Substitution analysis of a minibinder against an actinomycete ester cyclase

The target is an ester cyclase from Actinomycetes, and the sequence used may represent one domain of it. The site combines a helix, several largely hydrophobic strands and the adjoining loops.

Target sequence: MKDLVVQMISLLSDLVCTIDVGPLVDGDHVVVRWVATGHYGGGMPGAGAPVGREMTFHGTGILRIANDRVIEYWLNADTLDLMTQLPVGAG

Starting binder, 93 residues: SSKKEAAIIKARVIVSAALDMLEFQIEKQIKKSAGNKKAVKELKKLLKEIKKLKKENKKDMKKPPDMEKLKKILEKLIEILLKFLKVIFRLSQ

Folding the sequences together gives this model.
Amino acid sequence: MKDLVVQMISLLSDLVCTIDVGPLVDGDHVVVRWVATGHYGGGMPGAGAPVGREMTFHGTGILRIANDRVIEYWLNADTLDLMTQLPVGAG
Amino acid sequence: SSKKEAAIIKARVIVSAALDMLEFQIEKQIKKSAGNKKAVKELKKLLKEIKKLKKENKKDMKKPPDMEKLKKILEKLIEILLKFLKVIFRLSQ
């Protein structure tokens, strides 16, 4: 099944990303905390938010390399951020 | 300064590897999506963006370590990755 984070991101257009912490580099790891802004395009069942609402959310990316190859990538996004920006009528 | 500079140089190598991996994944997805013209068009735009970013990183690797530039390249990498995940999710519907 698809990640809820990816599902929510799929509903956003005009994604722009900036880094608010890092990059932090230690050994074979690079870690960033990023913030992304997009606009709601509709399509979330039960959502009361108008199409075009600007939404901002944070996430963390971690890259690990071995032998000049990426051996691990971790992407996490704060779904709570996205959920709190969604519909007035959901409660 | 030398510790911070070494970290930037290491990160450039890691970013280069990450760019190669993402490019490969986008190319693979284009082949898998041959019957979906809209998805292929979106993926080709991302592929063009990643190729441009690879050139940018290669130029940066020839210059003295620059944290601001590394940060900008990473921001673009993450942006492309998020756009790619968006396309993949829609294709899985």
């Amino acid at each position: 099944m698809k990640d809820l984070v990816v599902q929510m991101i799929s509903l956003l257009s005009d994604l722009v990303c900036t880094i608010d912490v890092g990059p932090l580099v230690d050994g074979d790891h690079v870690v960033v905390r990023w913030v992304a802004t997009g606009h709601y395009g509709g399509g979330m069942p039960g959502a009361g938010a108008p199409v075009g609402r600007e939404m901002t959310f944070h996430g963390t990316g971690i890259l690990r390399i071995a032998n000049d190859r990426v051996i691990e990538y971790w992407l996490n996004a704060d779904t709570l951020d996205l959920m709190t920006q969604l519909p007035v009528g959901a409660g | 300064s030398s510790k911070k500079e070494a970290a930037i140089i290491k990160a450039r190598v890691i970013v280069s590897a990450a760019l190669d991996m993402l490019e490969f994944q986008i190319e693979k997805q284009i082949k898998k999506s041959a019957g979906n013209k809209k998805a292929v068009k979106e993926l080709k735009k991302l592929l063009k963006e990643i190729k441009k970013l690879k050139k940018e990183n290669k130029k940066d690797m020839k210059k003295p370590p620059d944290m601001e530039k590394l940060k900008k390249i990473l921001e673009k990498l993450i942006e492309i990755l998020l756009k790619f995940l968006k396309v993949i999710f829609r294709l899985s519907q």

Initially, binder helix 1 lies against target Val25, Asp28, Val30, Leu63, Ile65, Arg69 and Val70. Helix 3 runs from target Pro23, along the strand containing Cys17 and Ile19, to the helix bearing Val6 and Ser10. All structures are computed, and every binding outcome is a prediction from the modeled interface rather than a measurement. Each variant is made from, and compared with, the best design so far, called the working design. Substitutions always refer to the binder.

(1) With L74D/E75D/I78L/L81Y present, the binder's hold is predicted to loosen greatly. No reliable pose emerges, so the new contacts are unknown. In the starting helix 3, Leu74 rests on target Pro23, Glu75 hydrogen-bonds to the target Ile19 backbone, Ile78 meets target Cys17, Ile19 and Trp34, and Leu81 meets target Tyr73. Burying a carboxylate at position 74 is one plausible cost. The starting design is retained.

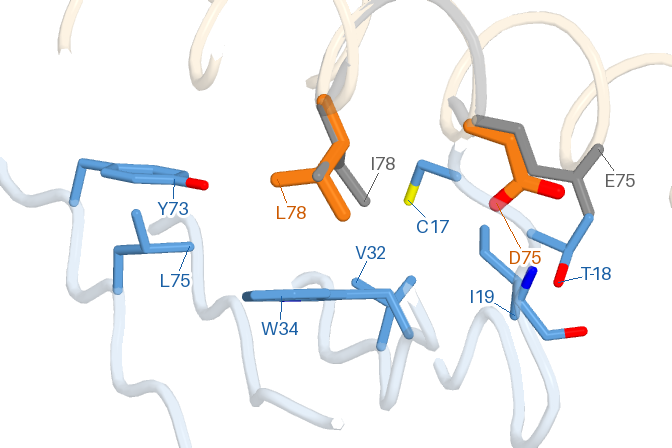
I78L and E75D, laid onto the earlier design's pose near target Cys17, Ile19 and Trp34, with old side chains gray, new ones orange and target residues blue. Here and below, any dashes link polar atoms that lie close in one sampled model; the text follows the consensus of the predictions, so the two can differ.

(2) For E79V/R90L, predicted binding improves. Binder Val79 keeps the glutamate's contacts with target Leu15 and Val16 and adds Cys17, a nonpolar stretch that probably suits valine better than a charged group. Binder Leu90 grazes target Ser10, where arginine had no stable partner. Although binder Lys71 loses contact with target Ile19, both substitutions enter the working design.

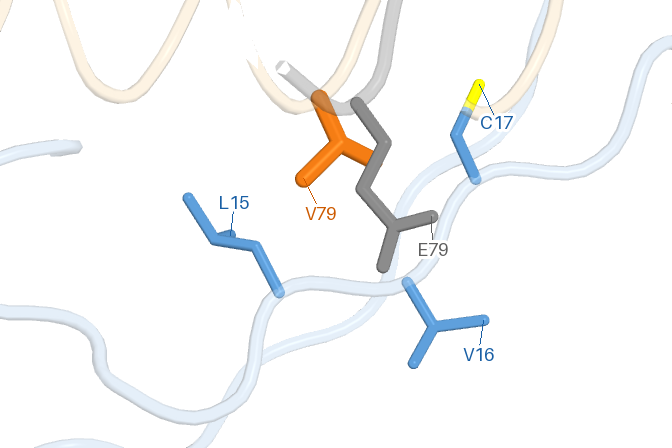
E79V with target Leu15, Val16 and Cys17.

(3) The E75D/L85M form is predicted to grip the target far less tightly. Binder Asp75 retains the hydrogen bond to the target Ile19 backbone but no longer lies against that residue, suggesting that glutamate's extra length matters. Binder Met85 engages target Val6 and Leu75 more fully than leucine did, while binder Ala18 leaves target Leu63. These modest shifts do not fully explain so large a loss, and the variant is discarded.

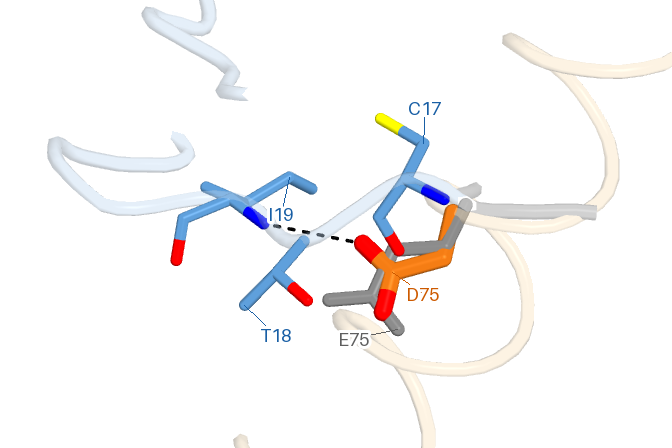
E75D with target Cys17, Thr18 and Ile19.

(4) Modeled binding of L70M/I78M/K86F/F89N is about level with the working design. Binder Met78 adds target Val32 to the Cys17 and Trp34 contacts, whereas Met70 only brushes target Pro23. Binder Phe86 reaches target Val6 but forfeits lysine's hydrogen bonds to the target Ser10 and Leu12 backbone. Binder Asn89 keeps target Val6 while losing Gln7 and Ser10. Gains and losses may cancel, and nothing is carried forward.

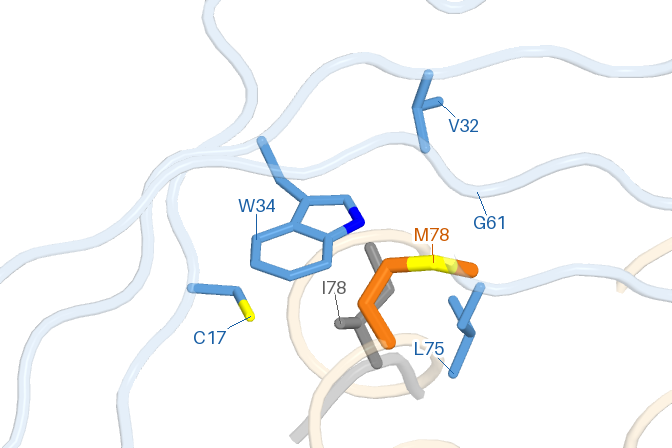
I78M with target Cys17, Val32 and Trp34.

(5) With K10R/A18G/L74I, the hold is expected to tighten. Binder Arg10 preserves lysine's contact with target Val25 and hydrogen bond to the Gly27 backbone, and adds a salt bridge to target Asp28. Its broad guanidinium group plausibly serves both polar partners at once. Binder Ile74 adds target Val32 to Ile19 and Pro23, while Gly18 has only a faint contact with target Leu63, on which alanine rested. All three are adopted, with their separate contributions unresolved.

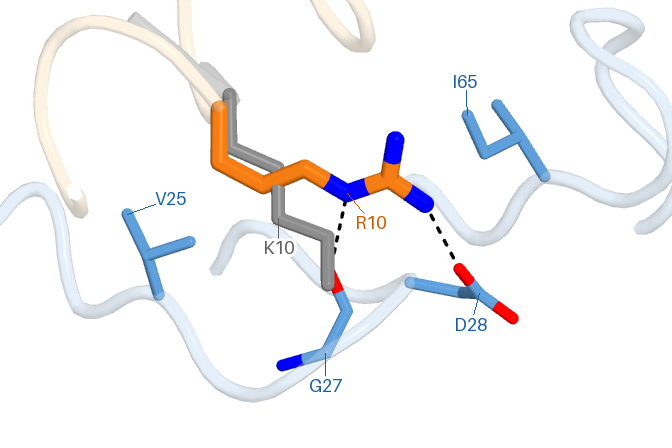
K10R with target Val25, Gly27 and Asp28.

(6) For I14P/M67Q/K71F/F89Y, predicted binding falls sharply. Binder Ile14 spans target Asp28, His29, Val30, Leu63 and Ile65, of which proline retains only Val30 and Ile65. Proline probably also distorts helix 1, consistent with binder Arg10 losing its hydrogen bond and salt bridge. Binder Gln67 gives up target Pro23, whereas Phe71 and Tyr89 keep their predecessors' partners. The working design stands.

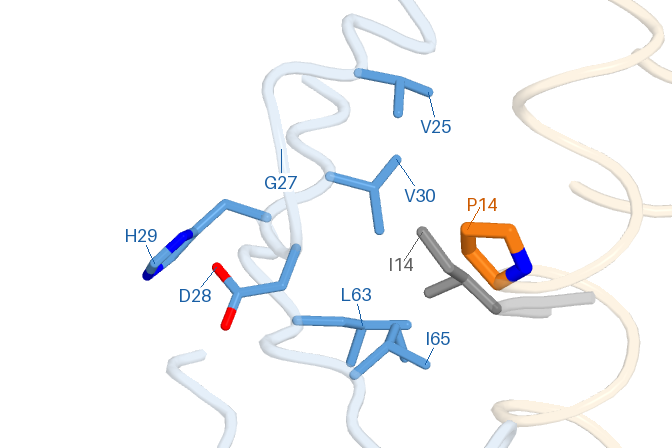
I14P with target Asp28, His29, Val30, Leu63 and Ile65.

(7) The I14L/I78V/L85F form is predicted to grip less tightly. Binder Leu14 loses target Leu63, suggesting that isoleucine's branching fits this patch better. Binder Val78 still meets target Cys17 and Trp34, but with less nonpolar bulk. Binder Phe85 engages target Met1 and Leu75, where leucine only skimmed Val6 and Leu75. None of these is kept.

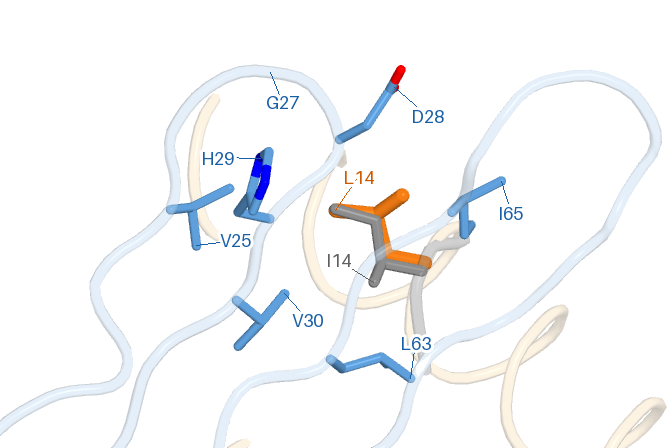
I14L with target Val30, Leu63 and Ile65.

(8) Modeling of I74V/E75H/L81F/K86R indicates a large loss relative to the working design. The binder cannot be placed with confidence. The replaced residues supplied nonpolar contacts to target Ile19, Pro23 and Val32 (binder Ile74) and Leu75 (binder Leu81), and hydrogen bonds to the backbone of target Ile19 (binder Glu75) and Leu12 (binder Lys86). No single cause can be identified, and the variant is dropped.

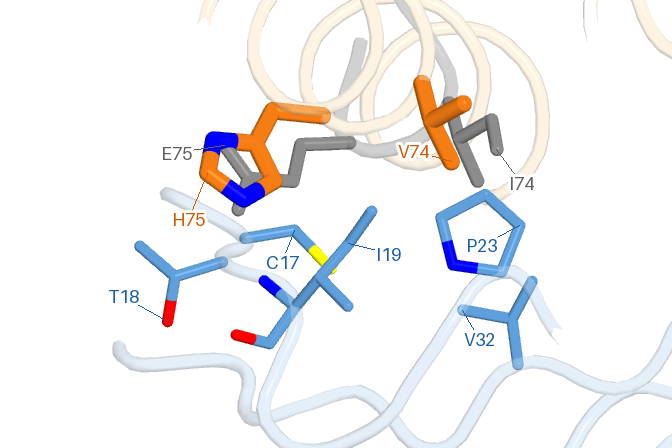
E75H and I74V with target Cys17, Thr18, Ile19, Pro23 and Val32.

(9) With M21F/L81I/K83E/L85R present, the predicted hold tightens. Binder Arg85 replaces a marginal leucine contact, lying along target Leu75 and hydrogen-bonding to its backbone. A long side chain with a donor at its tip seems well suited to doing both. Binder Phe21 keeps target Val70 and Tyr73, Ile81 keeps target Leu75, and Glu83 newly grazes target Leu15. Binder Ile78 and Leu82 also close on target Leu75, although Ile74 leaves target Val32. The whole set is carried forward.

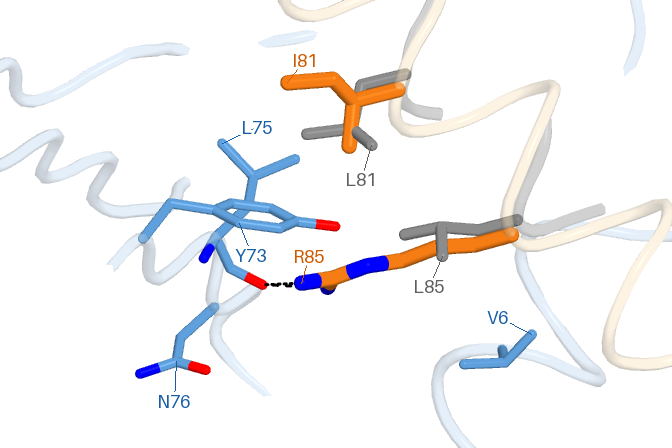
L85R and L81I with target Tyr73, Leu75 and Asn76.

(10) For F21L/L70R/I81L/E83T, computed binding weakens. Binder Leu21 loses target Tyr73, and Arg70 abandons target Pro23, whose nonpolar ring offers nothing to a charge. Binder Leu81 gains target Tyr73, while Thr83 remains as peripheral as glutamate. The lost nonpolar contacts probably outweigh the gain, and the working design is unchanged.

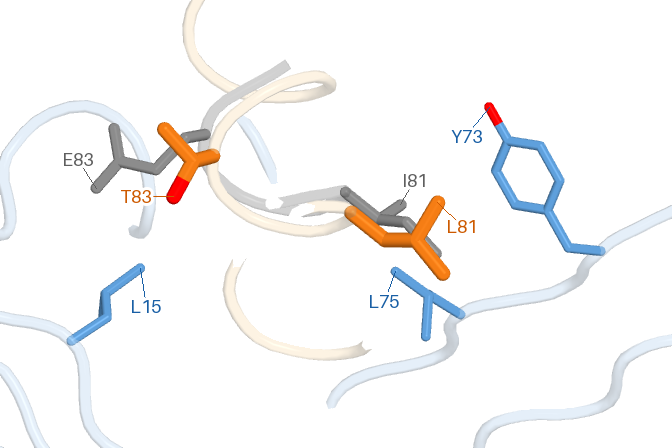
I81L and E83T with target Leu15, Tyr73 and Leu75.

(11) The A7I/F89Y form is predicted to grip about as tightly as the working design. Binder Ile7 meets target Val25 as alanine does, and Tyr89 covers target Val6, Gln7 and Ser10 as phenylalanine does. The added bulk and hydroxyl find no new partners, and neither substitution is adopted.

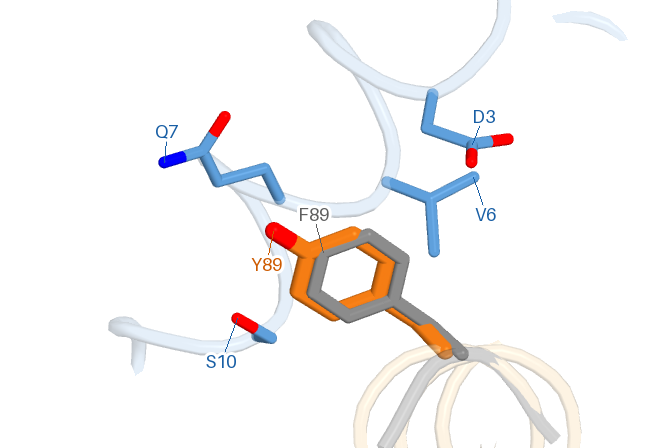
F89Y with target Asp3, Val6, Gln7 and Ser10.

(12) For A7V/R10K/E75K/I78S, the predicted result is a large loss. The model yields no dependable pose. Binder position 10 reverts to lysine, which earlier lacked the salt bridge to target Asp28, and position 7, beside target Val25, grows slightly. Charge reversal at binder position 75 and a small polar serine facing target Cys17, Trp34 and Leu75 seem likelier liabilities. The variant is set aside.

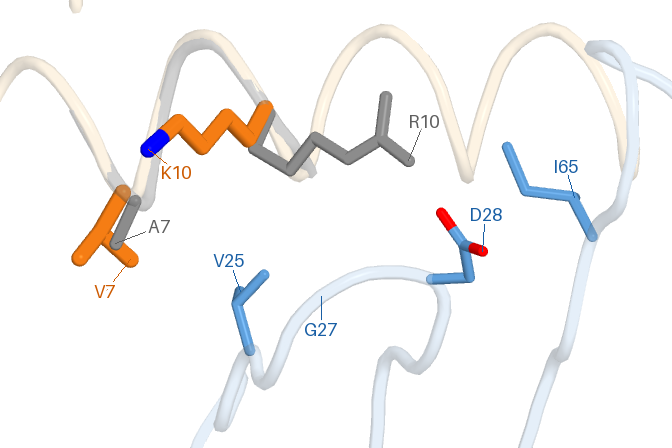
R10K and A7V, laid onto the earlier design's pose near target Val25, Gly27 and Asp28.

(13) With A11E/K71I/R85N/F89L, the hold is expected to loosen greatly. Binder Asn85 loses arginine's hydrogen bond to the target Leu75 backbone, probably for lack of reach, and Leu89 loses target Ser10. Binder Glu11 presses a charge against nonpolar target Pro23, Val25 and Val30, a surface alanine scarcely reached. Binder Ile71 keeps target Ile19 and Pro23, but neighboring Leu70 leaves Pro23. No change is retained.

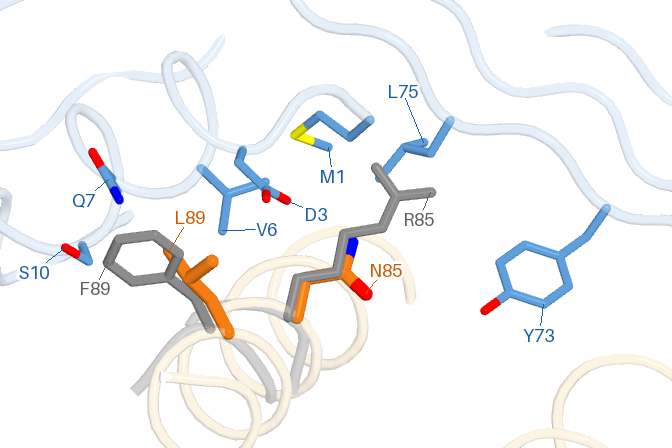
F89L and R85N with target Val6, Gln7, Ser10 and Leu75.

(14) For A7K/R10Y/F89I, modeled binding becomes much worse. Binder Tyr10 remains beside target Gly27 and Asp28 but forms neither the hydrogen bond nor the salt bridge, and it leaves target Val25. Because binder Lys7 and Ile89 keep their predecessors' partners, removal of the arginine is the most evident explanation, though it is not tested alone. The working design stands.

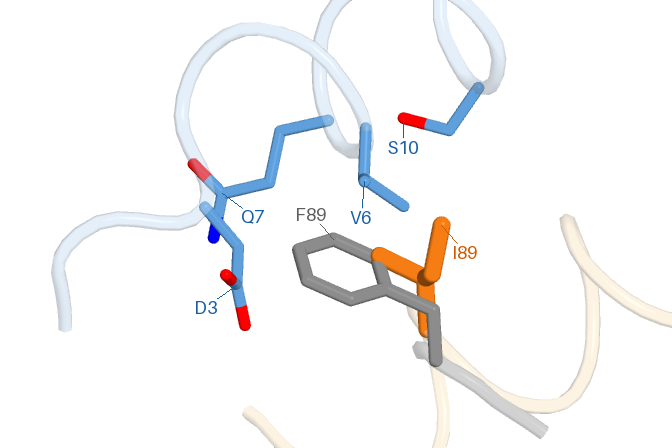
F89I with target Asp3, Val6, Gln7 and Ser10.

(15) The F21G/L70F/E75A/K86R form is predicted to grip less tightly. Binder Gly21 vacates target Val70 and Tyr73, while Phe70 stays on target Pro23. Binder Ala75 loses target Thr18 and cannot hydrogen-bond to the Ile19 backbone. Binder Arg86 keeps target Ser10 but loses Ile9 and the hydrogen bond to Leu12. Any of these losses could contribute, and the variant is not kept.

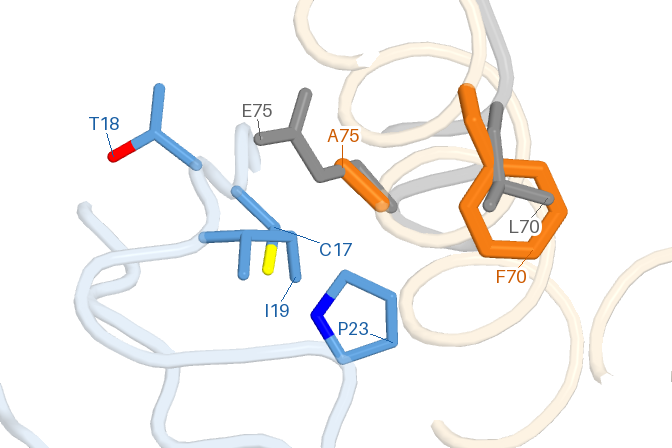
E75A and L70F with target Cys17, Thr18, Ile19 and Pro23.

(16) Computed binding of F21Y/M67A/E75D/I78V falls far below that of the working design. No trustworthy pose is available. The substitutions add a hydroxyl near target Val70 and Tyr73 and shorten the side chains facing target Pro23, Ile19 and Trp34. Every variant containing E75D shows a large predicted loss, which casts suspicion on it without isolating it. These changes are discarded.

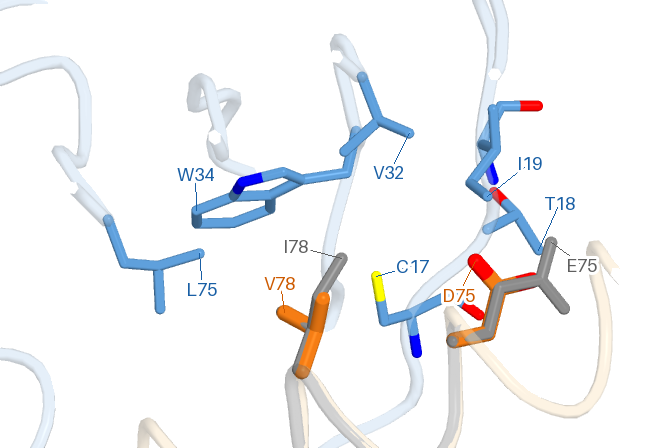
E75D and I78V, laid onto the earlier design's pose near target Cys17, Ile19 and Trp34.

(17) With F24E/K72R present, the hold is predicted to tighten. Neither binder position, in helices 1 and 3 respectively, touches the target consistently before or after, so contacts do not explain the gain. An effect on the binder's own fold or surface charge is possible. Both join the working design.

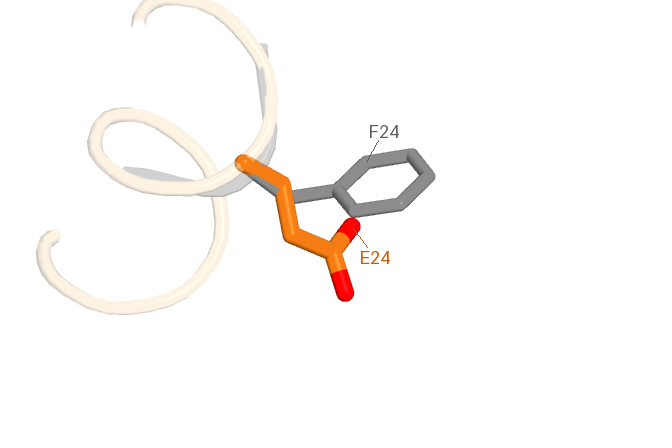
F24E, with no target residue close enough to be drawn.

(18) For M67Y/R85W/K86S, predicted binding declines. Binder Tyr67 keeps methionine's contact with target Pro23 and adds hydrogen bonds to the Gly22 and Pro23 backbone. Binder Trp85 covers target Val6, Ile9 and Leu75, but Trp85 and Ser86 forfeit the hydrogen bonds to target Leu75 and Leu12, respectively. Binder Leu82 also shifts from target Leu15 and Leu75 toward Ile9 and Phe57. The added bulk apparently does not compensate, and the working design is retained.

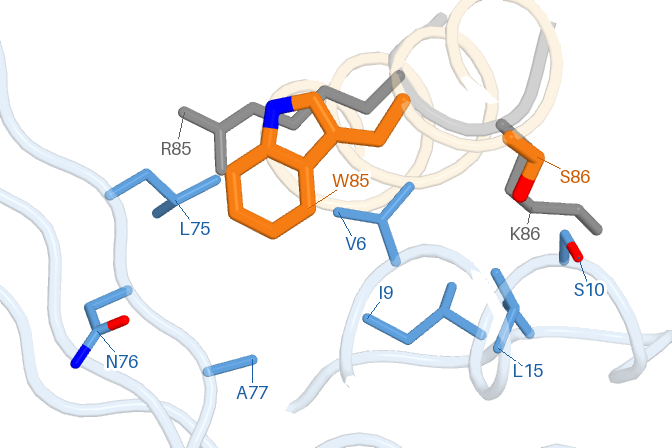
R85W and K86S with target Val6, Ile9, Ser10 and Leu75.

(19) The S2N/E5D form is predicted to bind about as well as the working design. Both positions lie at the start of binder helix 1 and lack persistent target contacts in either form, consistent with these conservative exchanges having little effect. Neither is adopted.

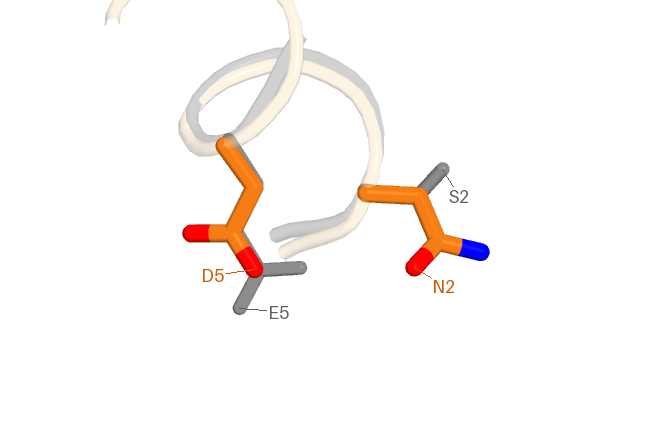
S2N and E5D, with no target residue close enough to be drawn.

The best design overall is variant 17, which carries K10R/A18G/M21F/F24E/K72R/L74I/E79V/L81I/K83E/L85R/R90L. Its interface is modeled with confidence, and it is predicted to bind far better than the starting design.

Final sequence: SSKKEAAIIRARVIVSAGLDFLEEQIEKQIKKSAGNKKAVKELKKLLKEIKKLKKENKKDMKKPPDMEKLKRIIEKLIVIILEFRKVIFLLSQ

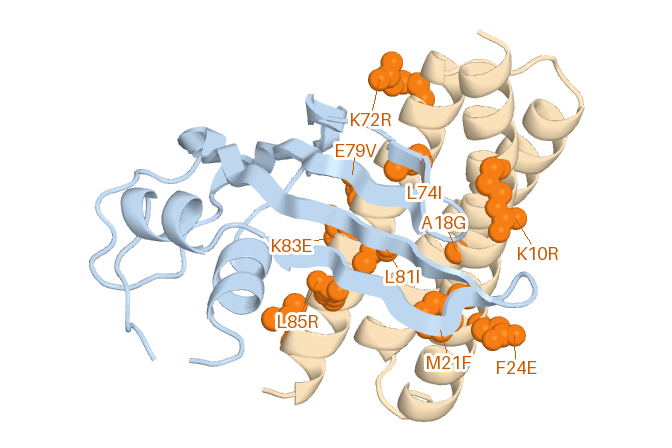
The whole final complex, with the target pale blue, the binder pale orange and side chains that differ from the start as orange spheres.

Because substitutions were always made in groups, the preferences drawn from them are inferences. On binder helix 1, the predictions favor Arg10 to reach target Gly27 and Asp28, Ile14 against target Val30, Leu63 and Ile65, and Phe21 over target Val70 and Tyr73. On helix 3, they favor nonpolar residues at 67, 70 and 74 around target Pro23, and at 78, 79, 81 and 82 over target Leu15, Cys17, Trp34 and Leu75.

Long polar side chains secure the target backbone in the favored model: binder Glu75 at target Ile19, Arg85 at target Leu75 and Lys86 at target Leu12. Every variant replacing binder Glu75 is predicted to be worse, whereas Lys86 is replaced in one neutral variant. Binder Phe89 covers the target helix at Val6, Gln7 and Ser10, and tyrosine appears tolerated there. The predictions argue against proline within helix 1, charges facing target Pro23, smaller residues at binder positions 21 and 78, and replacements that sacrifice the polar contacts of binder Arg10, Glu75 or Arg85.